How does a small helical protein hold on to a surface that is both acidic and greasy? Carboxylates give up their water reluctantly unless they are offered a polar partner, while the hydrophobic side chains beside them favor being covered. That is the problem posed by our site on serine-threonine kinase receptor-associated protein, where acidic loops border a patch of strand residues.

Here is the target: MRPILLQGHERSITQIKYNREGDLLFSVAKDTVTNVWYSVNGERLGTYNGHTGAVWCVDCDWDTKNVLTGSADNSCRLWDCQTGKQLALLETNSAVRTCGFDYSGNIIMFSTDKQMGYQCFLNFFDLRDPQQIGTCT

And here is our starting design, a minibinder of 93 residues: GAEKHLRRMERLIEEIKKLAKKYPDGKGGEKELERLKREFVKQLRRLIKEAKGRKEVVDLIEEYINSTKGAENPHILAFFARRAHFRVRRALQ

Computed backbone of the complex, before any changes:
Amino acid sequence: MRPILLQGHERSITQIKYNREGDLLFSVAKDTVTNVWYSVNGERLGTYNGHTGAVWCVDCDWDTKNVLTGSADNSCRLWDCQTGKQLALLETNSAVRTCGFDYSGNIIMFSTDKQMGYQCFLNFFDLRDPQQIGTCT
Amino acid sequence: GAEKHLRRMERLIEEIKKLAKKYPDGKGGEKELERLKREFVKQLRRLIKEAKGRKEVVDLIEEYINSTKGAENPHILAFFARRAHFRVRRALQ
């Protein structure tokens, strides 16, 4: 077996994820960079730029259309997978440590750190109706 | 059969990557882009014959034919071309 060298992160990689088909690999790191790679040969296909702090989490929806990232910059960001354009920014009160899509890709969820008297929250956001917010503690 | 066309797709993907490097902002090279799109679609259409009537495989190939035709710049074309090659190869096994 030959390892694939992923050159494109200057700091520790914090998470990696495949898409459903397994042809794409997403990586996030403390260097604020999110990369997408072709899994077969490790070639970098693109980068999602915008975070200003360590990126802790990444997920790709079932259809490989959207990418979700969470960061120490107190934000959760949504990206168009193929173009790299930022589609949404959700500001939070503390670092976003975990994030994910539901099966449909219409609902995102993310957790935030406890700090300065705030509780640790698990939050839900419906991308079809951004005014709906569910919180579970 | 199918391997010949899949290998031609690999060569086209390399050409698309070179075009993308030449135009990193995605501006320019429209004639070469359209030529590469046509060549890639040609290989995909030839692979429909290799699907031997399997509807799910034909539908997959047709989806990527449409995505290829709609690609607006070499970077987007490279993205779809690699995905098409991977998924069609697996579907034809």

Every structure and every effect on binding is computed, judged from a predicted interface rather than measured. The binder meets the site mainly through its fourth helix. Each trial alters the working design, meaning the best so far, and is compared with it.

## Trial 1: Positions 80 and 82

We begin on helix 4 with Phe80→Tyr/Arg82→Val. The phenylalanine rests against the target's Gln82, while the arginine lies on target Tyr38 and Leu45 and forms a salt bridge with Glu43.

After these changes, the predicted affinity is lower, and the binder cannot be placed reliably. Valine may be too short to cover what arginine did, but we cannot separate the two effects.

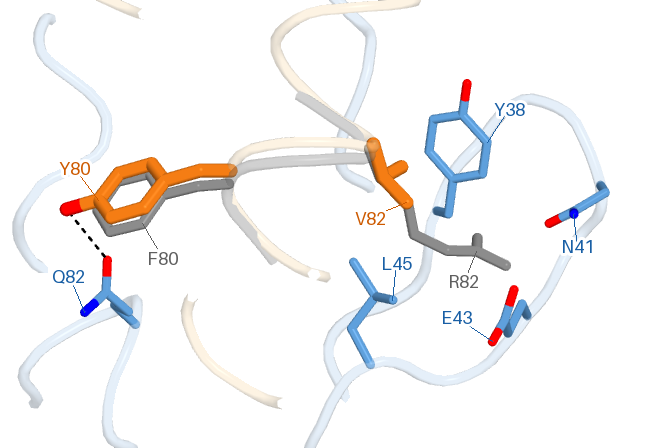
Phe80→Tyr/Arg82→Val near target Tyr38, Glu43, Leu45 and Gln82, with old side chains gray, new ones orange and target residues blue. Throughout, dashed lines are the polar contacts of just the one model drawn; only those that persist from model to model count as bonds in the text.

## Trial 2: Positions 67 and 82

Next comes Ser67→Arg/Arg82→Tyr. The serine, on helix 3, has no lasting contact with the target, and the arginine, as before, spans target Tyr38, Glu43 and Leu45.

Predicted binding with this pair improves, and it becomes the working design. The new tyrosine lies against the same target residues, Arg67 grazes target Gln82, and the binder's Phe86 now reaches target Tyr38. An aromatic ring may suit this patch well enough to outweigh the lost salt bridge, though either change could be responsible.

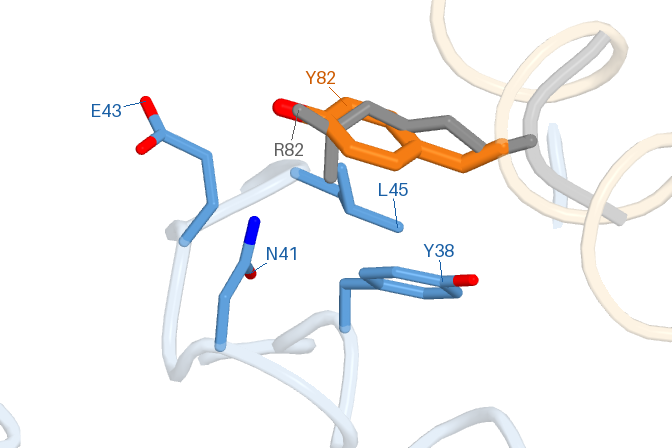
Arg82→Tyr beside target Tyr38, Asn41, Glu43 and Leu45.

## Trial 3: Position 83

Now consider Arg83→Asn. In the working design, this helix 4 arginine forms salt bridges with the target's Glu21 and Asp23 and leans on its Leu24 and Thr64.

With asparagine here, affinity is expected to fall sharply. No dependable bound arrangement emerges. Presumably a short, neutral amide replaces neither the charge nor the packing of arginine.

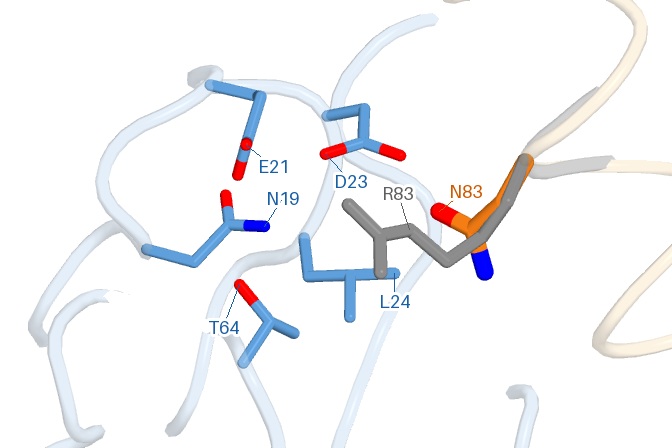
Arg83→Asn, overlaid on the working design's pose, near target Glu21, Asp23, Leu24 and Thr64.

## Trial 4: Positions 79 and 82

Phe79→Tyr/Tyr82→Val alters two rings on helix 4. The first sits among target Leu24, Leu45, Cys81 and Gln82, and the second covers target Tyr38, Glu43 and Leu45.

After both changes, the computed affinity is far lower, and the binder's position is uncertain. Valine at 82 has now appeared in two unfavorable pairs, which makes it a suspect, although burying a new hydroxyl at 79 could also be costly.

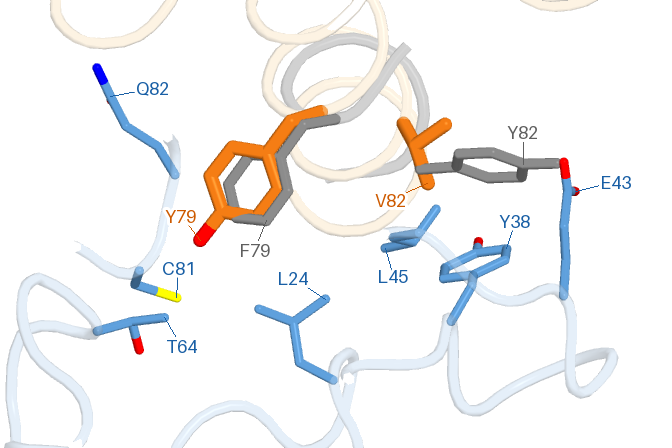
Phe79→Tyr/Tyr82→Val among target Leu24, Tyr38, Glu43, Leu45, Cys81 and Gln82.

## Trial 5: Position 83

Arg83→Trp puts an indole in place of the side chain that pairs with target Glu21 and Asp23.

Modelled binding with tryptophan worsens greatly, leaving no trustworthy complex to inspect. The likely lesson is that bulk cannot stand in for a flexible, positively charged group beside this acidic loop.

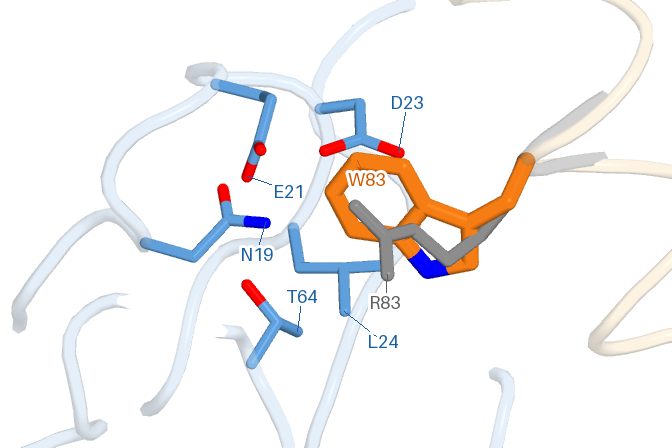
Arg83→Trp, superimposed on the working design's pose, beside target Glu21, Asp23 and Leu24.

## Trial 6: Position 78

Ala78→Lys lengthens a helix 4 residue that makes no consistent contact with the target.

Given this change, predicted affinity rises substantially, and we carry the lysine forward. It forms a salt bridge with target Glu43, donates a hydrogen bond to the backbone of Arg44, and lies along Leu45. Lysine seems to answer both sides of our problem, offering a charged tip to the loop and a hydrocarbon stem to the leucine.

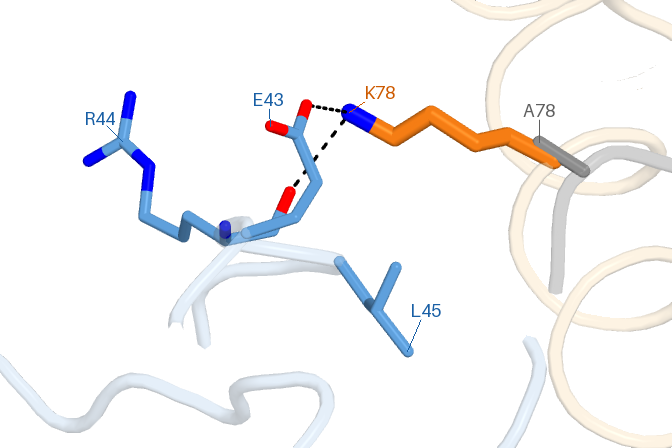
Ala78→Lys with target Glu43, Arg44 and Leu45.

## Trial 7: Position 86

Farther along helix 4, we try Phe86→Ile. The ring here rests on the target's Asp23, Tyr38 and Val40.

After the swap, the modelled affinity is much lower. Isoleucine keeps target Tyr38 and Val40 but loses Asp23, and the binder's Lys78 lets go of target Arg44 and Leu45. New contacts from binder Tyr82 and Arg87 do not compensate. I would infer that shape matters here, with a branched chain fitting less well than a flat ring.

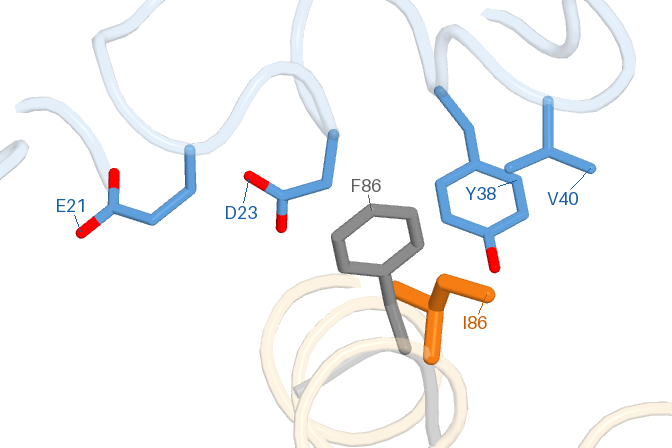
Phe86→Ile near target Asp23, Tyr38 and Val40.

## Trial 8: Position 17

Lys17→His takes us to helix 1, where the lysine lies against target Glu43 and pairs with its charge.

Computed binding with histidine worsens. A hydrogen bond to that glutamate replaces the salt bridge and the packing. A shorter, mostly neutral side chain is probably a poorer partner for the carboxylate.

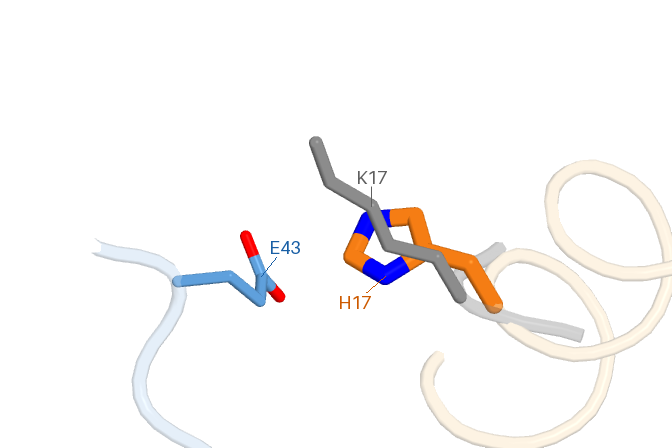
Lys17→His beside target Glu43.

## Trial 9: Positions 75 and 86

Back on helix 4, we have His75→Trp/Phe86→Asn. The histidine only brushes target Leu45, while the phenylalanine covers target Asp23, Tyr38 and Val40.

With both in place, affinity is expected to decrease. Trp75 settles on target Arg44 and Leu45, and binder Ile76 reaches target Thr83. However, Asn86 retains only target Tyr38, and binder Arg83 loses target Thr64. The losses around 86 may outweigh the added packing, though neither change is tested alone.

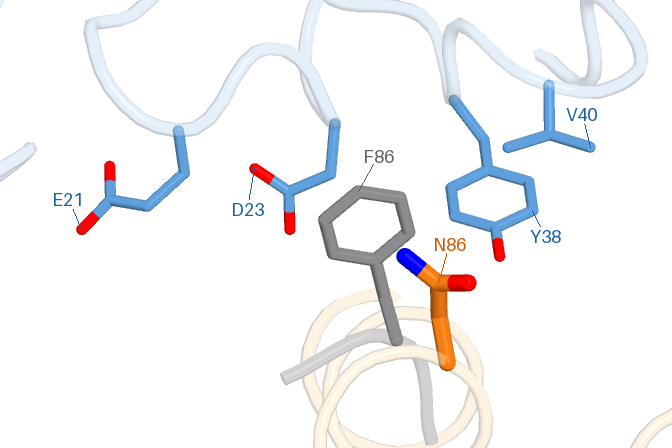
Phe86→Asn with target Asp23, Tyr38 and Val40.

## Trial 10: Position 83

What about Arg83→Ile? Recall that besides pairing with the acidic loop, this arginine touches target Leu24 and Thr64.

After this change, the predicted affinity is lower. Isoleucine sits against target Asp23 and Leu24, without salt bridges. The binder's Lys78 and Phe86 lose contacts, but its Arg87 now pairs with target Asp23, and its Tyr82 hydrogen-bonds to target Asn41 and Glu43. That partial compensation may explain why isoleucine costs less than asparagine or tryptophan.

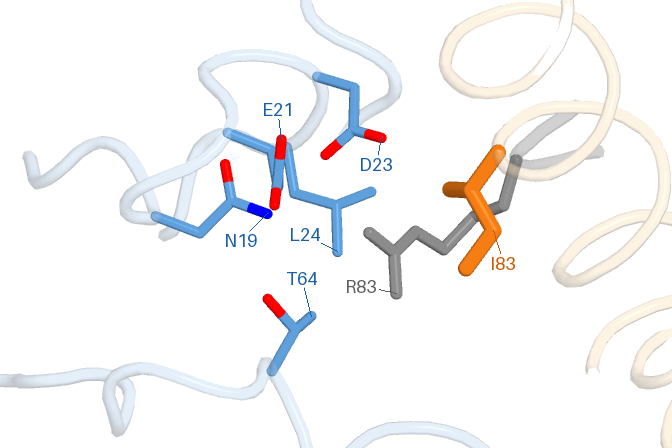
Arg83→Ile among target Glu21, Asp23, Leu24 and Thr64.

## Trial 11: Position 87

Arg87→Asp reverses the charge of a helix 4 residue that forms a salt bridge with target Glu21.

Predicted binding with aspartate worsens markedly. The bridge is gone, and the new carboxylate sits near target Asp23. Although binder Phe86 gains a contact with target Glu21, trading attraction for repulsion probably dominates.

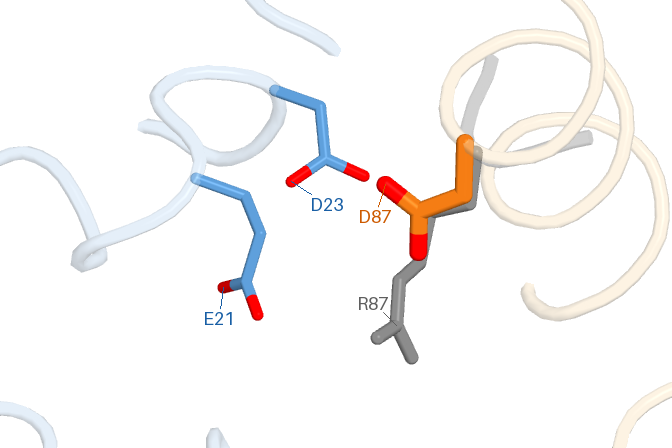
Arg87→Asp near target Glu21 and Asp23.

## Trial 12: Positions 83 and 86

Arg83→Glu/Phe86→Met replaces both the arginine paired with target Glu21 and Asp23 and the ring over target Tyr38 and Val40.

With this combination, computed affinity drops steeply, and no clear binding geometry appears. Glutamate would plausibly be repelled by the acidic loop, but methionine's share is unknown.

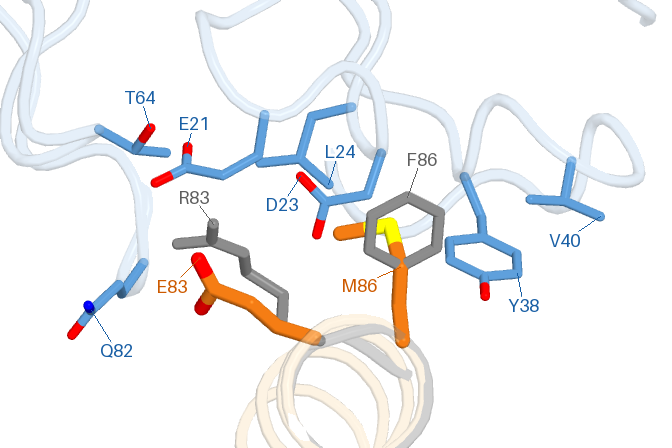
Arg83→Glu/Phe86→Met, overlaid on the working design's pose, with target Glu21, Asp23, Tyr38 and Val40.

## Trial 13: Position 86

Phe86→His exchanges one ring for another where the binder meets target Asp23, Tyr38 and Val40.

After the exchange, the modelled affinity is lower. Histidine stays on Asp23 and Tyr38 but loses Val40. The penalty is milder than isoleucine's, which suggests that flatness preserves part of the fit, while the larger, greasier phenylalanine completes it.

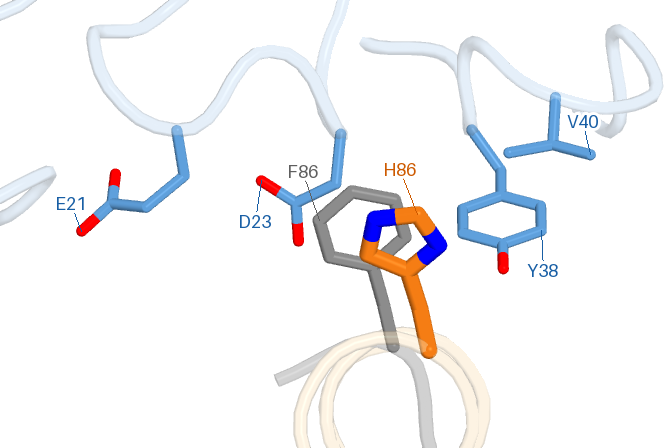
Phe86→His beside target Asp23, Tyr38 and Val40.

## Trial 14: Position 79

Phe79→Val shrinks the side chain nestled among target Leu24, Leu45, Cys81 and Gln82.

Predicted binding with valine holds about level, and the working design keeps its phenylalanine. Valine touches only target Gln82, and the binder's Lys17 and Lys78 lose contacts too. Meanwhile, binder Tyr82 gains hydrogen bonds to target Asn41 and Glu43, and binder Arg83 reaches target Gln82. These gains may offset the losses, but the contacts alone do not explain the tie.

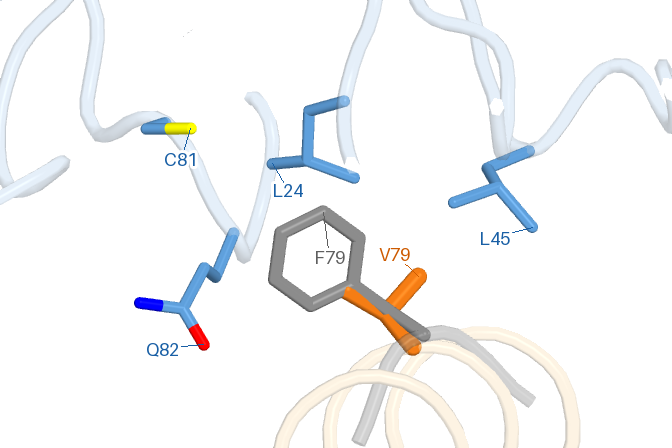
Phe79→Val among target Leu24, Leu45, Cys81 and Gln82.

## Trial 15: Positions 83 and 86

Arg83→His/Phe86→Thr puts smaller polar residues at two positions that both contact target Asp23, the first also reaching Glu21 and the second Tyr38 and Val40.

With these substitutions, affinity is expected to decrease greatly. The binder finds no convincing placement, so we can only suppose that lost charge and lost aromatic surface both contribute.

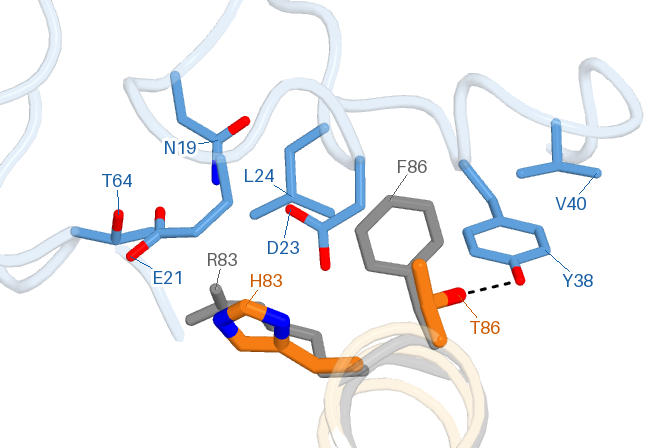
Arg83→His/Phe86→Thr near target Glu21, Asp23, Tyr38 and Val40.

## Trial 16: Positions 78 and 83

In Lys78→Tyr/Arg83→Tyr, rings replace the lysine paired with target Glu43 and the arginine paired with target Glu21 and Asp23.

After these changes, the computed affinity is far lower, and the bound arrangement is unresolved. A reasonable reading is that tyrosines cannot satisfy the acidic loops as cations do, although we cannot apportion the loss.

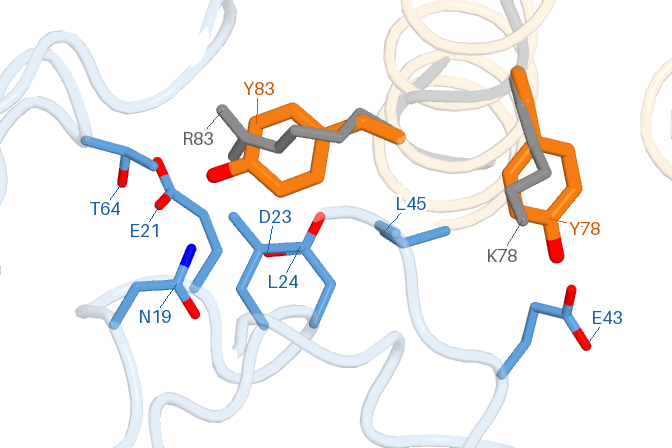
Lys78→Tyr/Arg83→Tyr, superimposed on the working design's pose, near target Glu21, Asp23, Glu43 and Leu45.

## Trial 17: Positions 83 and 86

Arg83→Ile/Phe86→Arg moves a positive charge one helical turn, from the position pairing with target Glu21 and Asp23 to the one covering Asp23, Tyr38 and Val40.

Modelled binding with this arrangement worsens severely. Yet Arg86 keeps the ring's partners and, like binder Arg87, forms a salt bridge with target Asp23, while Ile83 touches target Asp23, Leu24 and Tyr38. The binder's Lys17 and Lys78 lose some interactions, but the contacts do not readily account for so large a fall.

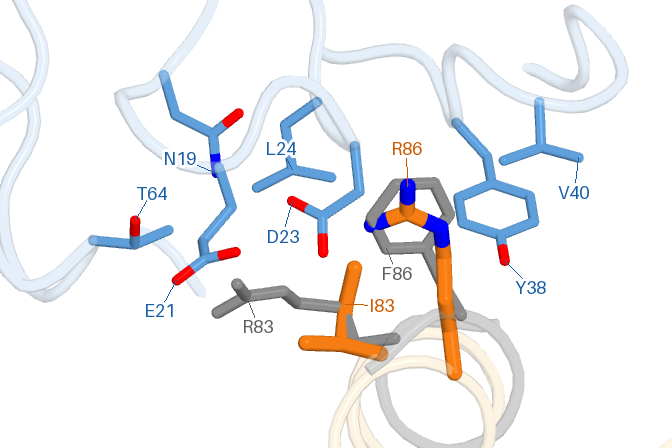
Arg83→Ile/Phe86→Arg with target Glu21, Asp23, Leu24, Tyr38 and Val40.

## Trial 18: Positions 17 and 80

Lys17→Arg/Phe80→Val alters the lysine that pairs with target Glu43 and the ring that rests on target Gln82.

Given this pair, predicted affinity increases greatly, and both changes are kept. Arg17 lies against Glu43 without a salt bridge, Val80 still touches Gln82, and binder Ile76 gains target Thr83. Perhaps the smaller valine lets the helix settle, but these modest shifts leave the size of the gain unexplained, and neither change can take sole credit.

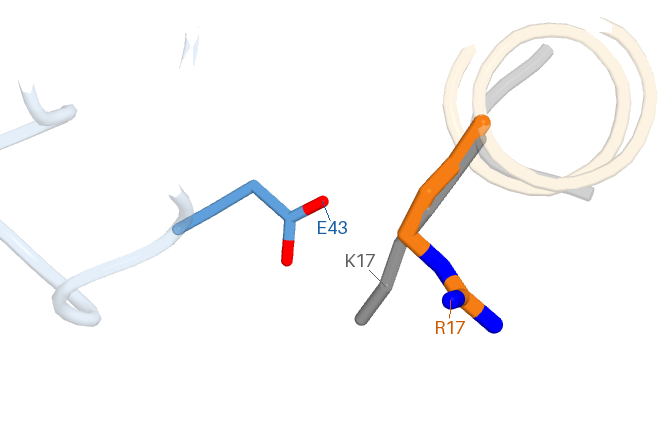
Lys17→Arg beside target Glu43.

## The design and its site

The best design overall carries Lys17→Arg/Ser67→Arg/Ala78→Lys/Phe80→Val/Arg82→Tyr. It is predicted to bind far better than the start, with a confidently modelled interface.

Its sequence is: GAEKHLRRMERLIEEIRKLAKKYPDGKGGEKELERLKREFVKQLRRLIKEAKGRKEVVDLIEEYINRTKGAENPHILKFVAYRAHFRVRRALQ

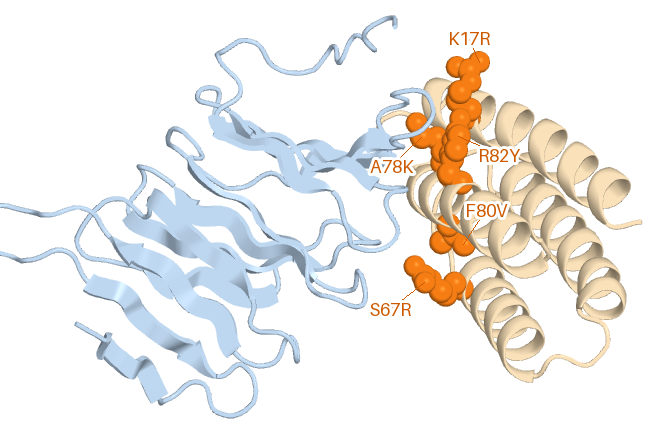
The whole final complex, with the target pale blue, the binder pale orange and side chains that differ from the start as orange spheres.

So what does this target want? The predictions favor long, positively charged side chains along the binder's helix 4: Arg83 and Arg87 facing the target's Glu21 and Asp23 loop, and Lys78 reaching its Glu43 and the backbone of Arg44. Between them, they favor flat rings, with Phe86 over target Tyr38 and Val40 and, less certainly, Tyr82 over target Tyr38 and Leu45.

Around that core, binder position 17 does better with a long cation than with histidine. The binder's Arg17, Val80 and Arg67, which now hydrogen-bonds to target Gln82, are supported only by paired changes. Position 79 accepts valine about as well as phenylalanine, despite the ring's broad contact.

The predictions argue against placing acids opposite the acidic loop, giving up arginine at 83 or phenylalanine at 86, and probably against valine at 82. They favor a helix that offers positive charge to the loops and aromatic surface to the hydrophobic patch between them.